Designing a minibinder for aspartate 1-decarboxylase

Our target is bacterial aspartate 1-decarboxylase: MQRNMLRAKLHRATVTQADLDYEGSCGIDEDLLDAADMREYEKIELYNVNNGERFSTYIIKGKRGSGEISLNGAAARRAHVGDKLIICTYAPMNEEEVANYKPKIVLLGDGNRIKEIKAV

We start from this 64-residue binder: DEERVRQYARSAAEQLEQGVSPEEARRRIQAAAQVYRVNGGPDREQVFLDSMEEVDEVILEAAQ

The two are predicted to dock like this:
Amino acid sequence: MQRNMLRAKLHRATVTQADLDYEGSCGIDEDLLDAADMREYEKIELYNVNNGERFSTYIIKGKRGSGEISLNGAAARRAHVGDKLIICTYAPMNEEEVANYKPKIVLLGDGNRIKEIKAV
Amino acid sequence: DEERVRQYARSAAEQLEQGVSPEEARRRIQAAAQVYRVNGGPDREQVFLDSMEEVDEVILEAAQ
Repeated sequence: MQRNMLRAKLHRATVTQADLDYEGSCGIDEDLLDAADMREYEKIELYNVNNGERFSTYIIKGKRGSGEISLNGAAARRAHVGDKLIICTYAPMNEEEVANYKPKIVLLGDGNRIKEIKAV
Repeated sequence: DEERVRQYARSAAEQLEQGVSPEEARRRIQAAAQVYRVNGGPDREQVFLDSMEEVDEVILEAAQ
């Protein structure tokens, strides 16, 4: 049996850009992707702390070190610049994987800088 | 960077139109501009200042 488990999270990411006229995606600074072990084109679930919207899209690599969290296309209708997002990935895991895993949780602070990585 | 300033001004106007308070809209955009202020290139401080000046003008105009 497969369980859909939280695999990784970027917690309280500040939206830096929202562009309705660009191809739909979420641009994420490569440093943040590396820290959360997230990959380009991976599906993400996004939860907007400011307005309660919940939506999904895929990752595009953002400029490393920029702090970029950009929403493009339809996703841009779900957030304003400056909103805080919880960005999650989920993965199907069998019982052995569930027993041996810990989610990777990256807490963000000012400037979308990494505040803490909970490698549990 | 002038395009970034304009995007923030547009976002301020959109947030106000949707009922976000002036104080909250400013705070949200300041948080986003701060990202580029701490991580950006050599003109980042001026871009931050220009962005917040334009946002403040949008807010002032909306109060009329």

Every structure and outcome here is a computer prediction, not a laboratory measurement.

Round one makes two mutations in the binder, Q7→K and Q30→R. Q7, on helix 1, only grazes the target's Q17 and D19, while Q30, on helix 2, has no lasting contact. The predicted effect on binding is an improvement, and this variant becomes our incumbent, the design to beat. K7 forms a salt bridge with the target's D19, while R30 stays unengaged. The bridge is a tempting explanation, but the mutations arrive together.

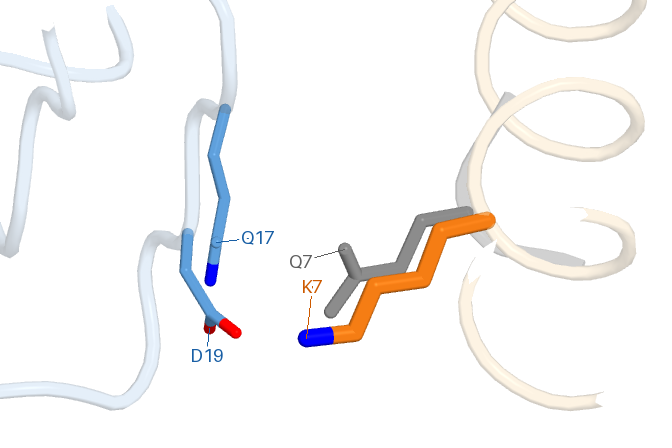
Q7→K beside target Q17 and D19, with the old side chain gray, the new one orange and target residues blue. Only one of the repeated predictions is pictured each time, with dashes for its possible hydrogen bonds; a bond that most other predictions lack is treated as absent in the text.

Round two tries Q34→E and V35→E. Q34 hydrogen-bonds to the target's D110, and V35 nestles against its T14, T16, G67, G111 and N112. Next to the incumbent, the variant is predicted to bind far worse. It has no reliable docked position, so we cannot read its contacts. Plausibly, one glutamate repels D110 and the other puts charge where a nonpolar side chain fitted.

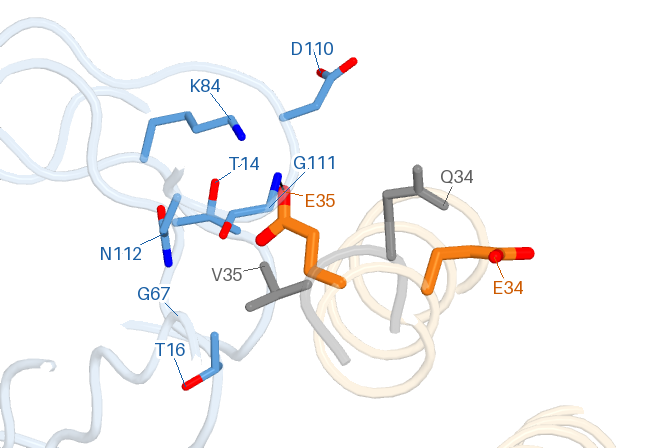
Q34→E and V35→E with target T14, T16, G67, K84, D110, G111 and N112.

Round three, K7→L, replaces the lysine paired with the target's D19. The variant keeps roughly the same predicted affinity, so K7 stays. Leucine rests against the target's Q17, and the binder's N39 picks up a hydrogen bond to target R113. Either these compensate, or the salt bridge was worth little.

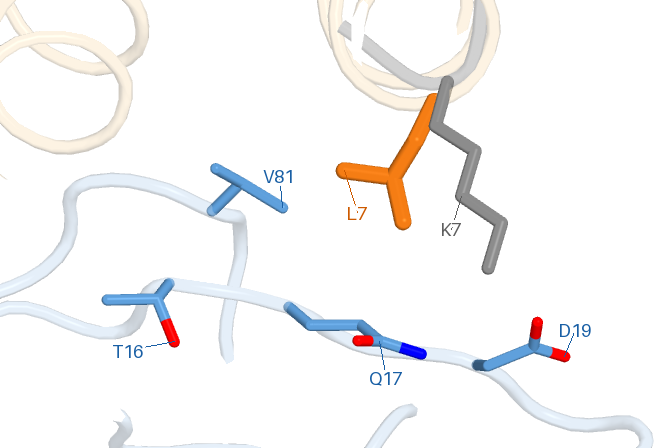
K7→L with target T16, Q17, D19 and V81.

Next comes S11→M, at a small residue lying against the target's V81. We would expect this variant to bind more weakly than the incumbent. Methionine reaches to target Q17 instead. The binder's R28 gains contact with target H80, but its K7 loses target D19, Y8 loses V81 and V35 loses N112. The longer side chain probably nudges the binder out of place.

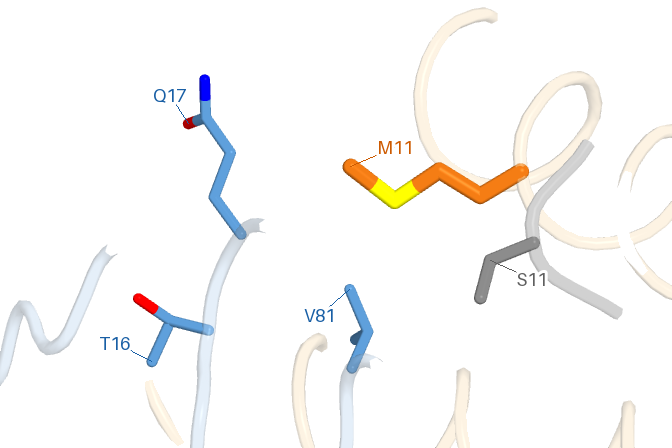
S11→M with target T16, Q17 and V81.

Round five pairs R28→E with A31→V. R28 touches the target's G82 and forms a salt bridge with its D83; A31 just brushes target T14, G82 and K84. The predicted result is a large loss, with no dependable binding arrangement. Glutamate facing D83 would turn attraction into repulsion, though valine may also crowd the surface.

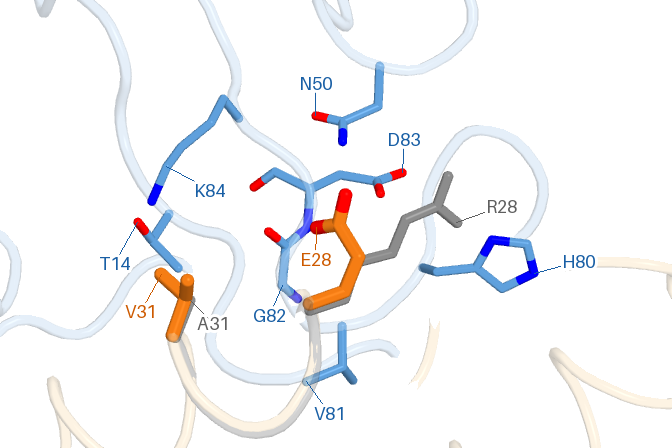
R28→E and A31→V, laid onto the earlier design's pose, with target T14, N50, H80, V81, G82, D83 and K84.

Round six brings V38→I and S51→T. V38 leans on the target's G111 and R113; S51, on helix 3, has no regular partner. Against the incumbent, predicted binding is stronger, and we keep both. Isoleucine extends the packing to target D110, while T51 remains uninvolved. The binder's Y8 gains a hydrogen bond to the target's T16 backbone, and N39 one to R113, though V35 loses target N112. The extra carbon may fill space usefully, but we cannot exclude help from threonine.

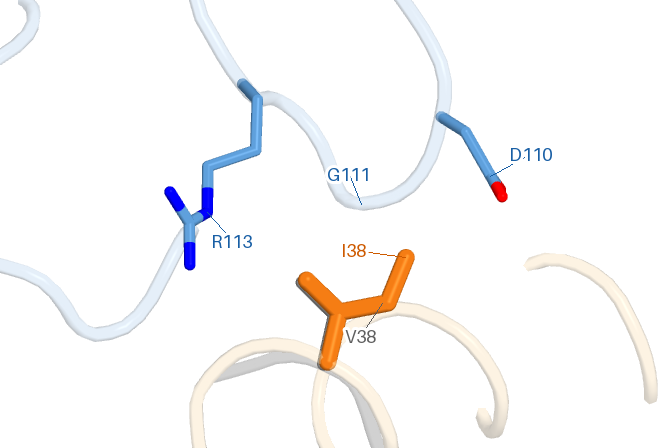
V38→I with target D110, G111 and R113.

Now E17→Q, at a binder residue with no consistent target contact. The computed effect is neutral, and the incumbent stands. Glutamine finds no partner either, so this charge seems to matter little.

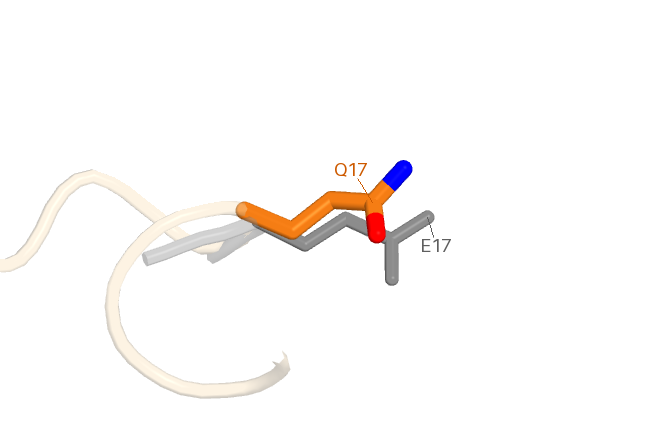
E17→Q, with no target residue near enough to draw.

Round eight combines Q15→R and R30→E. Q15 lies against the target's H80 and hydrogen-bonds to its V81 backbone; R30 has no stable contact. The variant binds far worse in the prediction. Yet R15 keeps both interactions and adds a salt bridge to target D83, and the binder's I38 gains a backbone hydrogen bond to target R113. E30 stays unengaged, while the binder's S11 loses target V81 and Q34 loses D110. Arginine may shift the fit, or the charge reversal may act at a distance. Either way, a new salt bridge guarantees nothing.

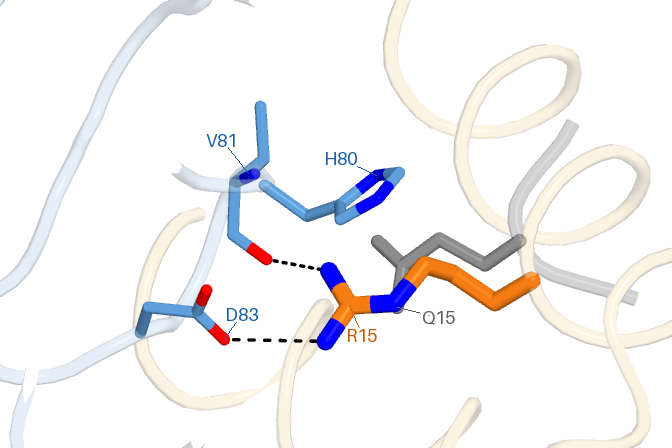
Q15→R with target H80, V81 and D83.

Round nine is Y8→Q. The tyrosine hydrogen-bonds to the target's T16 backbone and presses on its V81. Predicted affinity holds about level, and we retain Y8. Glutamine makes both interactions, which suggests the ring is dispensable. Meanwhile the binder's R4 engages target Q17 and E68, and V35 loses target T14.

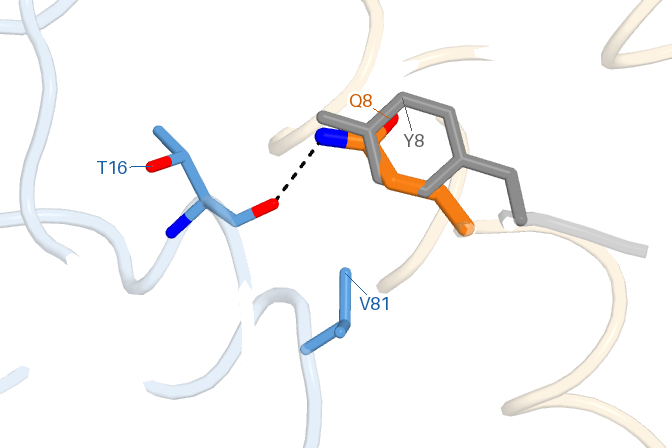
Y8→Q with target T16 and V81.

Then we have I29→V, on helix 2, where isoleucine also meets the target's V81. We would expect weaker binding than the incumbent's. Valine, one carbon smaller, scarcely reaches V81, so this nonpolar contact appears to need the extra length.

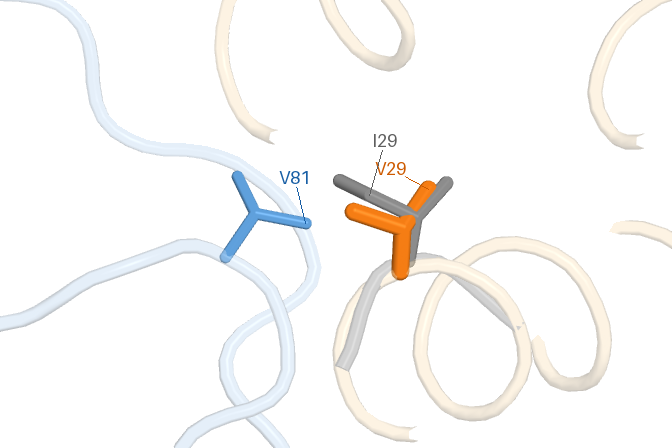
I29→V with target V81.

Round eleven tries Y8→H and I38→N. Y8 contacts the target's T16 and V81, and I38 covers its D110, G111 and R113. The prediction is a large loss. Histidine keeps the T16 hydrogen bond but lets go of V81, and asparagine offers only a backbone hydrogen bond to R113. The binder's Q34 also loses target D110, and V35 loses T14. Reduced packing at either mutated site could be responsible.

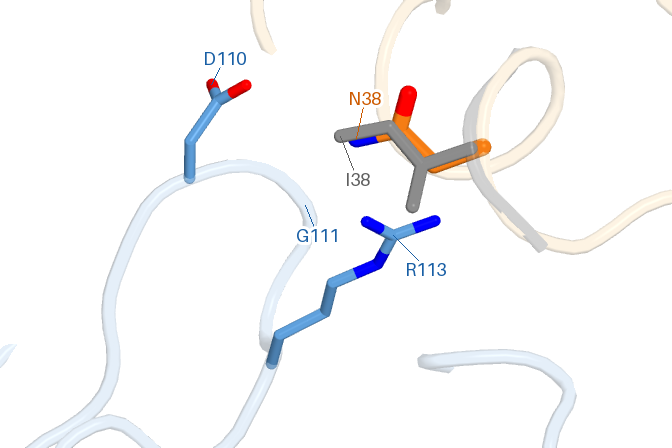
I38→N with target D110, G111 and R113.

Round twelve makes Q34→E and I38→A, changing two residues that touch the target's D110. Against the incumbent, modelled binding is far weaker. E34 holds no contact, and A38 has just a backbone hydrogen bond to target R113. Glutamate normally cannot donate the hydrogen bond that glutamine did, and alanine is probably too short to pack here. Neither is tested alone, so their shares remain unknown.

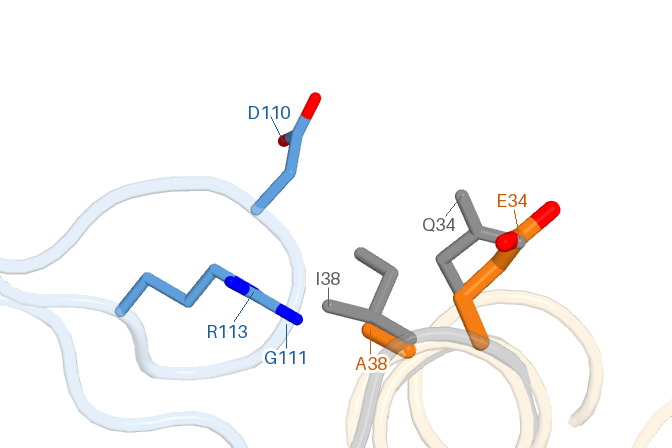
Q34→E and I38→A with target D110, G111 and R113.

Next are Q18→E and E53→R. Q18 hydrogen-bonds to the target's H80, and E53, on helix 3, has no persistent contact. The predicted effect is an improvement, giving us a new incumbent. E18 keeps the hydrogen bond, R53 stays unengaged, and the binder's Y8 now packs against target T16. A carboxylate may suit histidine better, especially a protonated one, but these contacts do not settle which mutation helps.

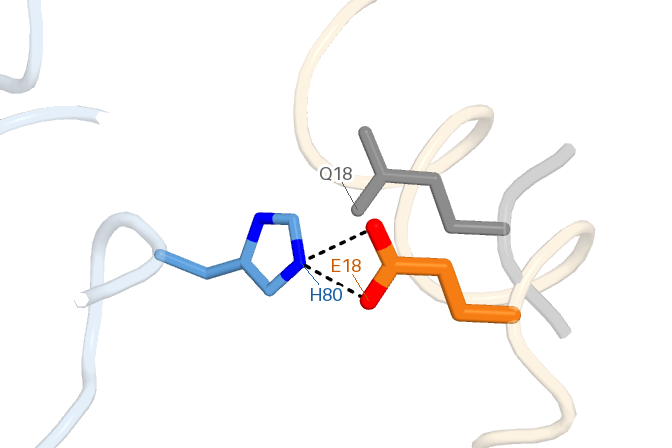
Q18→E with target H80.

Round fourteen introduces E14→I and A31→K. E14 skims the target's H80, and A31 its T14 and K84. Next to the incumbent, this variant is predicted to bind worse. I14 remains marginal, while K31 brings positive charge close to the target's positive K84. The binder's Q34 loses target D110, and Y8 loses its packing on T16. Repulsion is a likely contributor, although losing the glutamate could matter too.

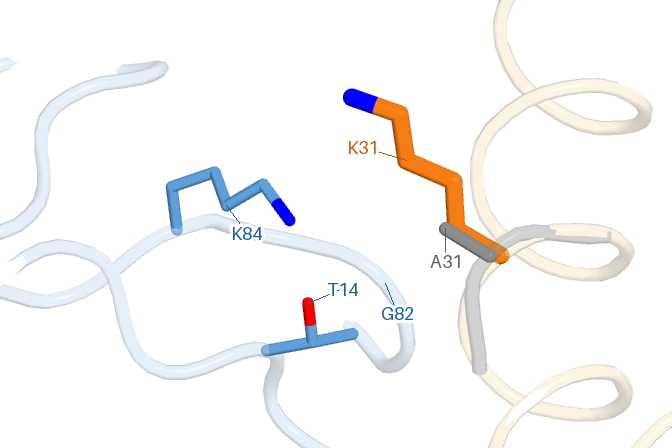
A31→K with target T14, G82 and K84.

Round fifteen is V35→T with N39→S. V35 sits against the target's T16, G67 and G111; N39 touches its S66 and hydrogen-bonds to R113 and the G111 backbone. The variant loses a great deal of predicted affinity. Threonine trades G67 for N112, and serine bonds to the S66 backbone but gives up both original hydrogen bonds. Packing by the binder's Y8, Q34 and I38 thins as well. Serine may be too short, and threonine too polar.

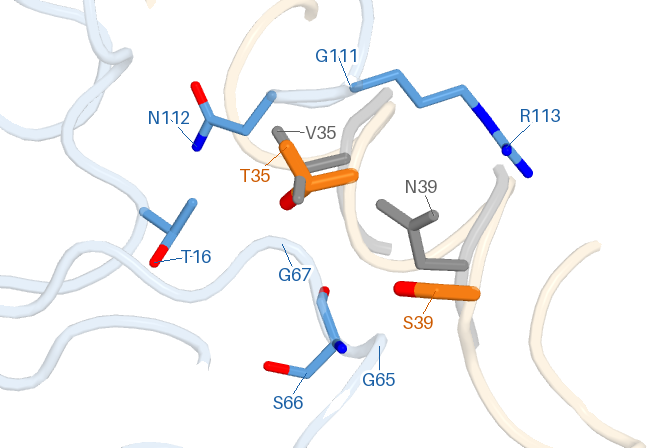
V35→T and N39→S with target T16, G65, S66, G67, G111, N112 and R113.

Round sixteen is R28→K. The arginine touches the target's N50 and G82 and pairs with its D83. We would expect this variant to bind more tightly, and it becomes the incumbent. Lysine keeps the salt bridge and the G82 contact, and packs against D83 in place of N50, while the binder's Y8 loses its packing on target T16. Perhaps the slimmer side chain delivers the same charge with a better fit.

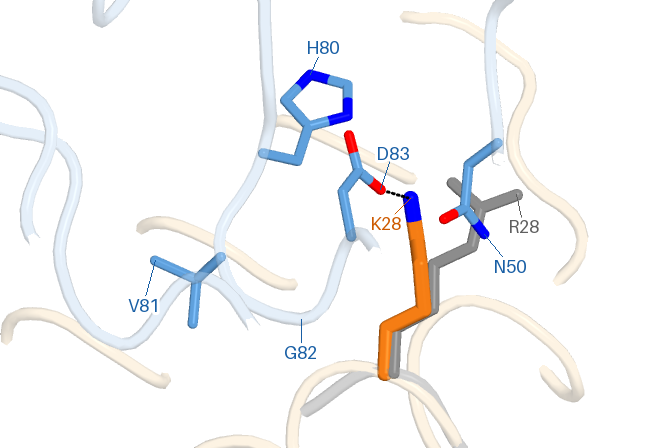
R28→K with target N50, H80, V81, G82 and D83.

That gives us the best design overall, carrying Q7→K, Q18→E, R28→K, Q30→R, V38→I, S51→T and E53→R. Its interface is confidently modelled, and it is predicted to bind far better than our starting point.

Here is its sequence: DEERVRKYARSAAEQLEEGVSPEEARRKIRAAAQVYRINGGPDREQVFLDTMREVDEVILEAAQ

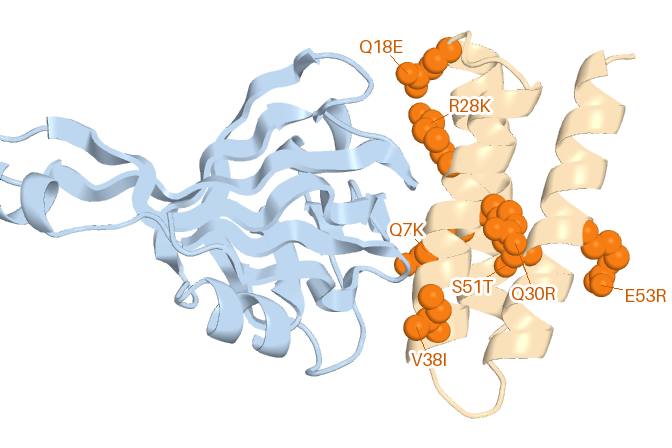
The final complex, with the target pale blue, the binder pale orange and side chains that differ from the start as orange spheres.

So what does this target want? Around its V81, the predictions favor a small residue at binder position 11, isoleucine at 29, and tyrosine or glutamine at 8, which also reaches the target's T16 backbone. Beside the target's H80, they favor keeping the binder's Q15 and a hydrogen-bonding partner such as E18. Opposite the target's D83, they favor a positive charge at 28, lysine over arginine.

Along the target's D110 to R113 stretch, the predictions favor nonpolar packing from the binder's V35 and I38, flanked by hydrogen bonds from Q34 and N39. They argue against bulk at binder position 11 and shortening 29. More tentatively, since these mutations come in pairs, they discourage small or polar replacements at 35 and 38, a shorter residue at 39, and like charges facing the target's D83, K84 or D110.